Design review of a minibinder against a pyridoxamine 5'-phosphate oxidase domain protein

The target was a pyridoxamine 5'-phosphate oxidase N-terminal domain-containing protein from Actinomycetota.

Target sequence: MDLAAARKLFGGLPVVSVATVGPDGAPHVVPLWFVWLEDALYASTRQDGRTWRNAAADPRVSVTIDVGRSWTEIAGVVLEGLAEPFPAEHPSMRGPISAWHEKYRSLLSGHGFGRFAEEVRGLAFLRVVPERIASWDHARG

Starting binder: SYRRRLEAAIVAKGYMEEAFELAQKAEETGDLESKAAEIARRIFSPSGEEPEEIVDAVEEILESQ

Predicted complex (target, then binder):
């Protein structure tokens, strides 16, 4: 499927698995919160954390989103491309932050999550620009 | 090992997915003090509990077996 279709199907899901390249080529994988906008997928991370440092040194990234609920309903997407790390205060992150707040508002409210701005120190994003896409859907058409 | 890290990442992903669902349900039903809402809040604690820290903690537990 194309990027626009994948974004509609998978962009509302809560978690993206992000693979980055560490020192000596070591693989590193972590589940992250994300927003998928028309231009790119933005995975939230901590500035100067391991995923941030990996992406700053080697921009190669692979990300996947899936719904693995049953044998016949397994579906997902892999995006491969380049990541660029941005601190939250970078002007181009204003849109992604706004979308991130909206998507995760139930977790950021006093009901299920503390106050976002005061409690998420060093918020950053990896901007993932897809170069290749692969998808699967085991549900019968 | 890479195997343990992958296992920890899978477990962490499951916790994050559950927290998201629980927080949405708590907001929808107004059941703000449920055990479900407490679990969701703990995963997103203001102390900076990031997904990578969740993975590290789970990996440490798995390696201590």
């Amino acid at each position: 499927m194309d990027l626009a279709a994948a974004r509609k199907l998978f962009g509302g899901l809560p978690v993206v698995s992000v693979a980055t390249v560490g020192p000596d080529g070591a693989p590193h994988v972590v589940p992250l919160w994300f927003v998928w906008l028309e231009d790119a997928l933005y995975a939230s991370t901590r500035q100067d954390g391991r995923t941030w440092r990996n992406a700053a040194a080697d921009p190669r990234v692979s990300v996947t989103i899936d719904v693995g609920r049953s044998w016949t309903e397994i579906a997902g997407v892999v995006l491969e491309g380049l990541a660029e790390p941005f601190p939250a205060e970078h002007p181009s992150m204003r849109g992604p932050i706004s979308a991130w707040h909206e998507k995760y508002r139930s977790l950021l409210s006093g009901h299920g999550f503390g106050r976002f701005a005061e409690e998420v120190r060093g918020l950053a994003f990896l901007r993932v620009v897809p170069e290749r896409i692969a998808s699967w859907d085991h549900a019968r058409g | 090992s890479y195997r343990r890290r992958l296992e920890a990442a899978i477990v962490a992903k499951g916790y994050m997915e559950e927290a998201f669902e629980l927080a949405q349900k708590a907001e929808e039903t107004g059941d703000l003090e449920s055990k479900a809402a407490e679990i969701a809040r703990r995963i997103f604690s203001p102390s900076g509990e990031e997904p990578e820290e969740i993975v590290d903690a789970v990996e440490e537990i798995l390696e201590s077996q």

All structures and outcomes here are computed predictions, not measurements, and real binding may differ.

The first candidate, G48->L in the binder's loop, was predicted to bind better and became the incumbent. Glycine had grazed target R46, and leucine found no lasting partner. However, binder P46 gained contacts with target V120 and L123, and the backbone of binder S47 hydrogen-bonded to target R46, while helix 3 gave up some contacts. The benefit probably came from repositioning the loop.

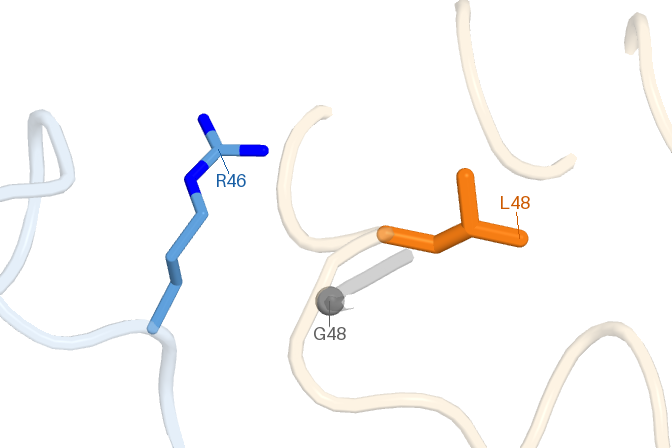
G48->L near target R46, with the old binder laid onto the new pose, the old residue in gray, the new in orange and the target's in blue. Dashes in these pictures mark polar contacts in a single prediction; the text follows the consensus of the predictions, so the two can differ.

S47->P, next door in the loop, greatly reduced predicted binding. Serine had made the backbone hydrogen bond to target R46, and with proline the binder could not be placed reliably. Proline's rigid backbone may have been incompatible with the loop's shape.

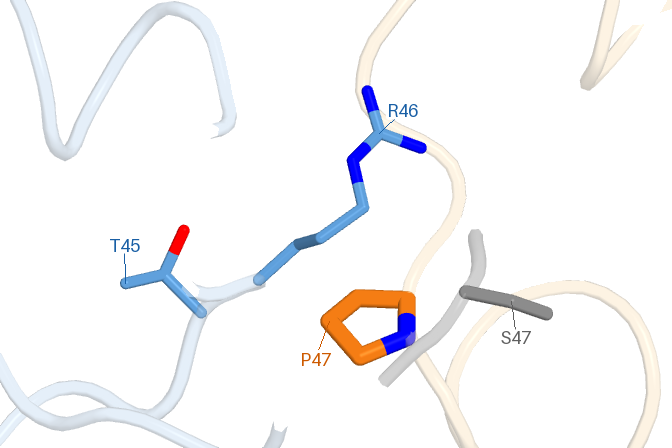
S47->P laid onto the earlier pose, beside target T45 and R46.

M16->Y + E50->Q + E53->R was predicted to bind far worse. In helix 1, methionine had lain against target V15, P31, L32 and W33; the bulkier tyrosine kept only V15 and W33, and the binder shifted. Glutamine in the loop touched target R46, but reversing the charge at position 53 in helix 3 removed a salt bridge to that arginine. Both size and charge may have mattered.

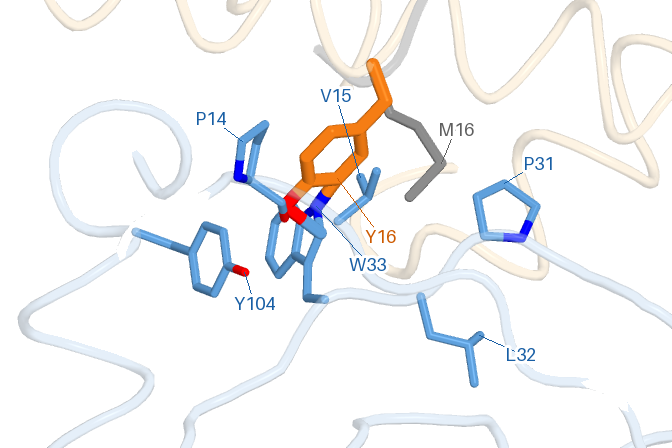
M16->Y among target V15, P31, L32 and W33.

M16->L + E17->P + E50->K + E53->R was predicted to destabilize the complex severely, and gave no dependable pose. Binder M16 and E17 had both touched target V15. Proline may have disrupted helix 1, and the two new positive charges may have repelled target R46.

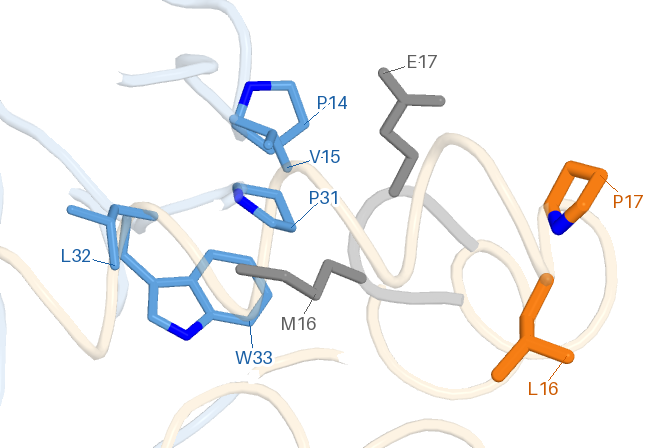
M16->L + E17->P laid onto the earlier pose, with target V15, P31, L32 and W33.

With R5->V + E27->L + P51->I, predicted binding fell sharply. In helix 1, valine removed a positive charge near target R50 but also a hydrogen bond to target H28, while leucine preserved contact with target S106. In helix 3, isoleucine lost proline's contact with target V30. The loop shed hydrogen bonds too, and no one edit could be blamed.

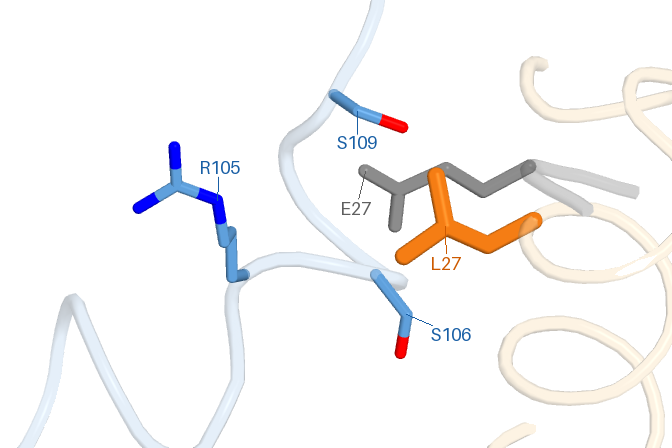
E27->L beside target R105, S106 and S109.

K13->D + E17->K + E53->K was predicted to bind worse. The salt bridge to target D66 moved one turn along helix 1, from position 13 to the new K17. The bridge to target R46 passed from binder position 53 to E50. These substitute pairings may have compensated only partly.

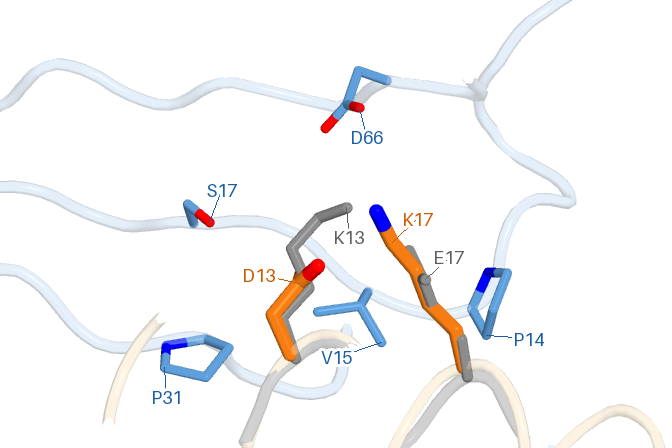
K13->D + E17->K near target P14, V15, P31 and D66.

Y2->I + F44->L + E49->L reduced predicted binding. Binder Y2 had been peripheral, but F44 in helix 2 had nestled among target W33, W100, Y104, L107 and L108, and the smaller leucine no longer reached Y104. Leucine at loop position 49 could not keep glutamate's hydrogen bonds to target T45 and T51. Either loss could have contributed.

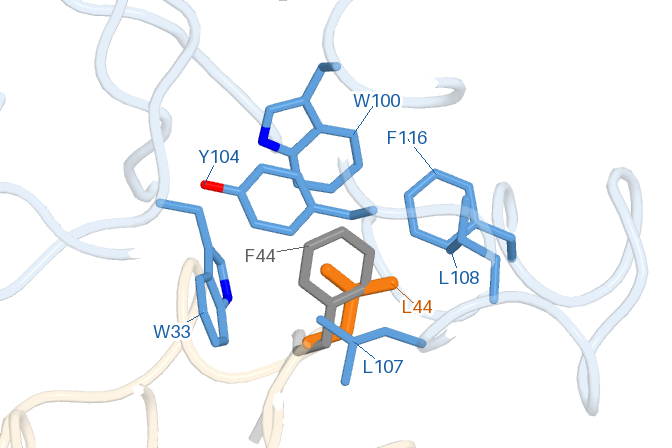
F44->L among target W33, W100, Y104, L107 and L108.

K13->N alone was predicted to bind far worse. Lysine had rested on target P31 and paired with target D66, whereas the asparagine candidate had no reliable placement. This suggested that the site needed lysine's reach, its charge or both.

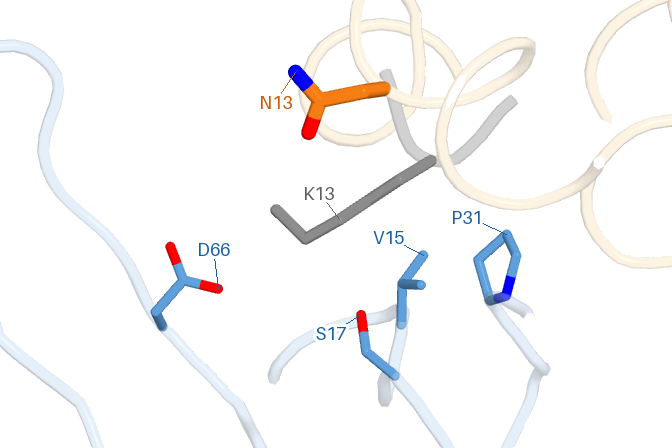
K13->N laid onto the earlier pose, near target P31 and D66.

Y2->N + K13->R + Q24->H + E53->W greatly reduced predicted binding and left the pose uncertain. Binder Y2 and Q24 had only brushed the target, while K13 and E53 had formed salt bridges to target D66 and R46. Keeping a positive charge at position 13 was not enough in this combination.

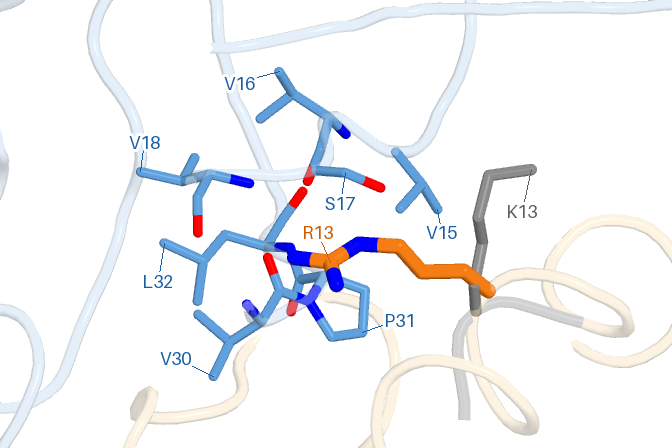
K13->R laid onto the earlier pose, near target V15, S17 and P31.

E50->T was predicted to destabilize the complex strongly, with no trustworthy pose. This loop glutamate had only skimmed target H28, V30, R46 and R50, so direct contacts did not explain so large an effect. Attraction to the two arginines may have played a part.

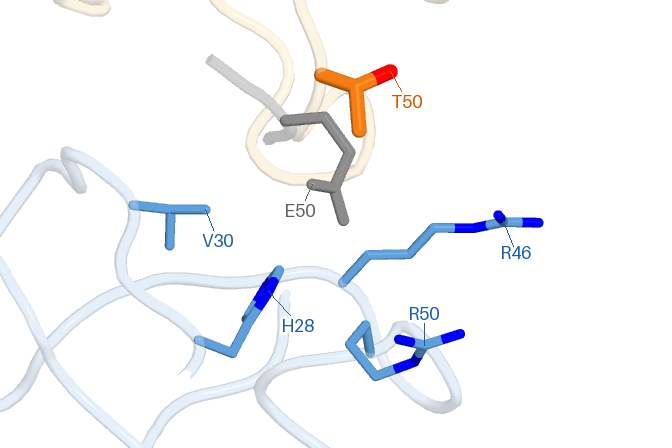
E50->T with target H28, V30, R46 and R50.

E7->R + P46->L + E49->R improved predicted binding, and all three edits entered the incumbent. Position 7 in helix 1 had no lasting contact before or after. The other edits gave up contacts with target V120 and L123 and hydrogen bonds to target T45 and T51, and binder E53 lost its salt bridge. Meanwhile binder F20 and R41 reached target L107, and binder Q24 hydrogen-bonded to target S106. The gain therefore seemed indirect.

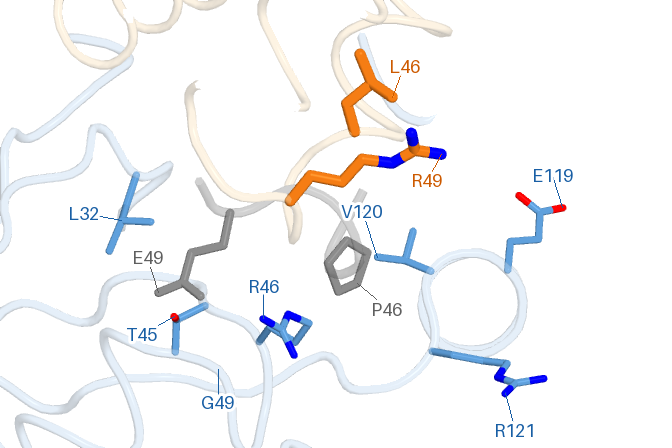
P46->L + E49->R near target L32, T45, R46 and V120.

E17->I + E21->M + F44->E was predicted to bind far worse. Isoleucine kept target V15 and added P14, and methionine lost only a faint contact with target R69. Glutamate at position 44 lost all of phenylalanine's hydrophobic contacts, and the binder moved. The cost of burying a charge in that pocket was the likeliest cause, though it was not isolated.

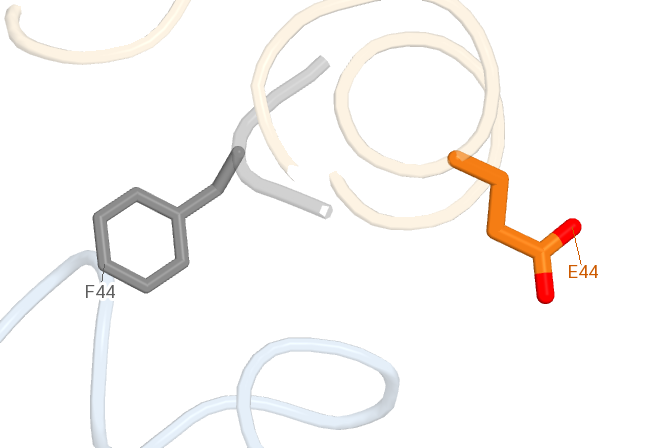
F44->E, with the old binder laid onto the new pose and no target residue near enough to draw.

For L6->R + E17->H + E21->D + E50->P, predicted binding was reduced. Histidine touched target P14 as well as V15, but binder positions 6 and 21 lost glancing contacts with target V29 and R69. Proline removed the hydrogen bond from binder E50 to target H28, plausibly the more important loss.

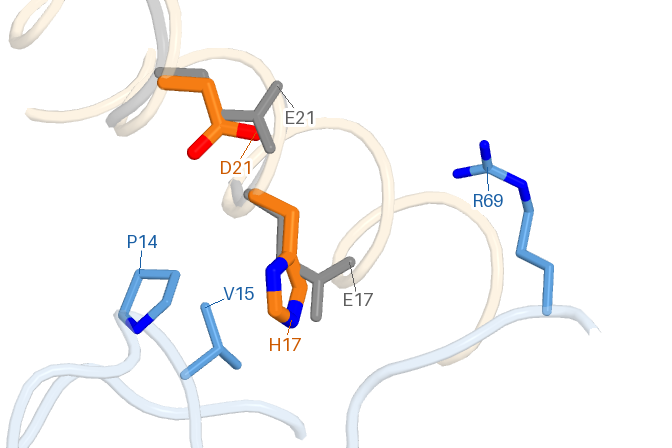
E17->H + E21->D beside target P14, V15 and R69.

F20->K in helix 1 was predicted to destabilize the complex. Lysine touched the same target residues, P14, Y104 and L107, although binder Q24 lost its hydrogen bond and the loop's contacts changed. A flexible, charged chain probably suited this largely nonpolar patch less well than an aromatic ring.

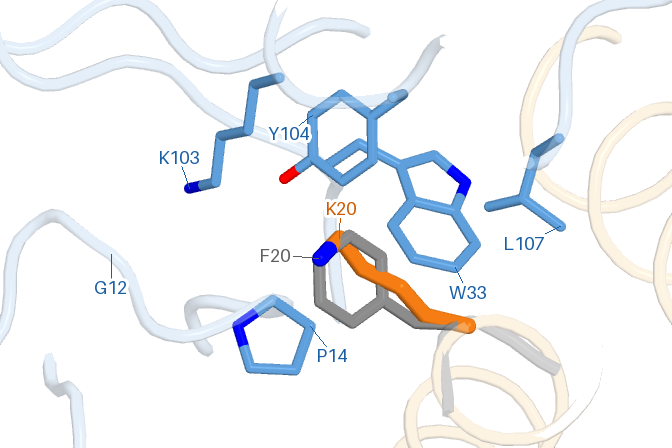
F20->K against target P14, Y104 and L107.

V11->I + A23->G + E38->N + S47->F was predicted to bind better and became the incumbent. Serine had by then been resting on target W33; phenylalanine reached target W100, F116 and L123 instead. In helix 1, glycine exchanged alanine's contacts with target S106 and L107 for a backbone hydrogen bond to that serine. Binder positions 11 and 38 stayed off the interface. Added hydrophobic burial was a plausible explanation, but no candidate separated these edits.

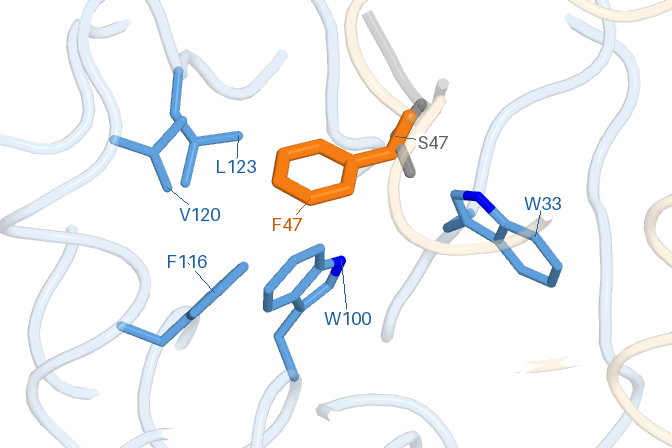
S47->F among target W33, W100, F116 and L123.

Y2->L + K13->G + F44->Y + L48->F sharply reduced predicted binding, and no credible pose emerged. It removed the lysine that paired with target D66, added a hydroxyl to the ring that filled the hydrophobic pocket, and enlarged a loop residue lying against target R46, G122 and L123. Any of these seemed likelier to matter than replacing the peripheral binder Y2.

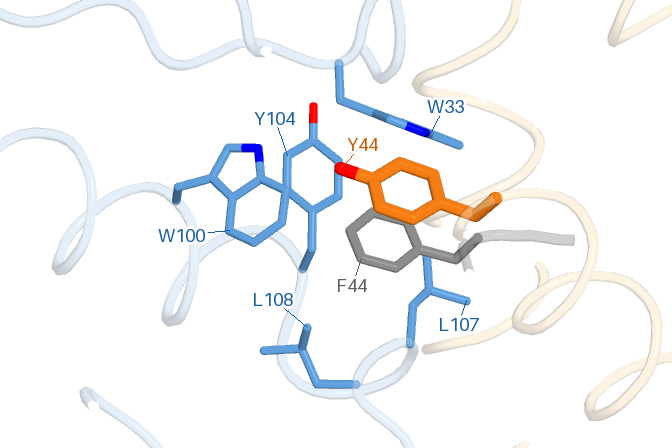
F44->Y laid onto the earlier pose, among target W33, W100, Y104, L107 and L108.

L48->G left predicted binding essentially unchanged, and the incumbent kept its leucine. Contacts with target R46, G122 and L123 gave way to light ones with target L32, T45 and R46. Binder E50 lost its salt bridge to target R46, but the backbones of binder S45 and F47 gained hydrogen bonds to it. The loop appeared able to compensate in this setting.

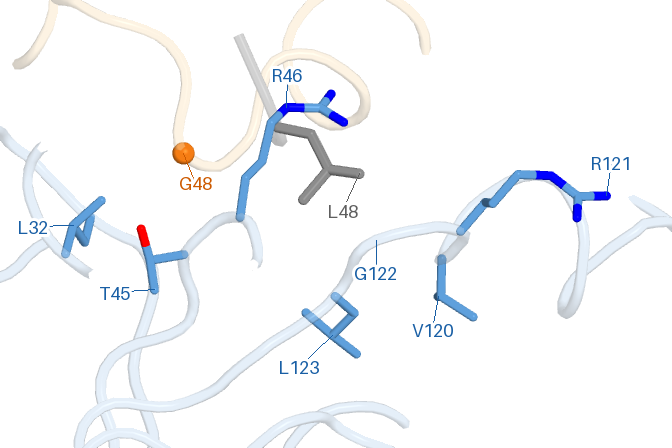
L48->G near target L32, T45, R46, G122 and L123.

The best design carried E7->R + V11->I + A23->G + E38->N + P46->L + S47->F + G48->L + E49->R and was predicted to bind far better than the start.

Final binder: SYRRRLRAAIIAKGYMEEAFELGQKAEETGDLESKAANIARRIFSLFLREPEEIVDAVEEILESQ

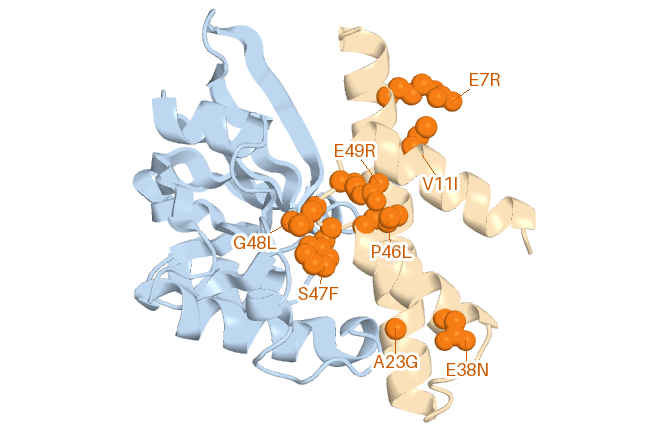
The whole final complex, with the target pale blue, the binder pale orange and side chains that differ from the start as orange spheres.

Overall, the predictions favored a hydrophobic center flanked by complementary charges. Binder F44 filled the pocket of target W33, W100, Y104, L107 and L108, and binder F47 extended that coverage to target F116 and L123. On helix 1, phenylalanine at 20 suited target P14 and Y104, and methionine at 16 spanned target V15, P31, L32 and W33. Around these, the best model paired binder K13 with target D66, binder E50 with target R46 and binder E27 with target R105, while the backbone of binder G23 bonded to target S106.

Single edits gave the clearest support for keeping lysine at 13, phenylalanine at 20 and glutamate at 50, and for avoiding proline at 47. Position 48 ultimately accepted leucine or glycine. With less certainty, since the edits came in groups, the predictions disfavored replacing binder M16 or F44, especially with a charge at 44, putting proline into helix 1, and placing positive charges at 50 and 53.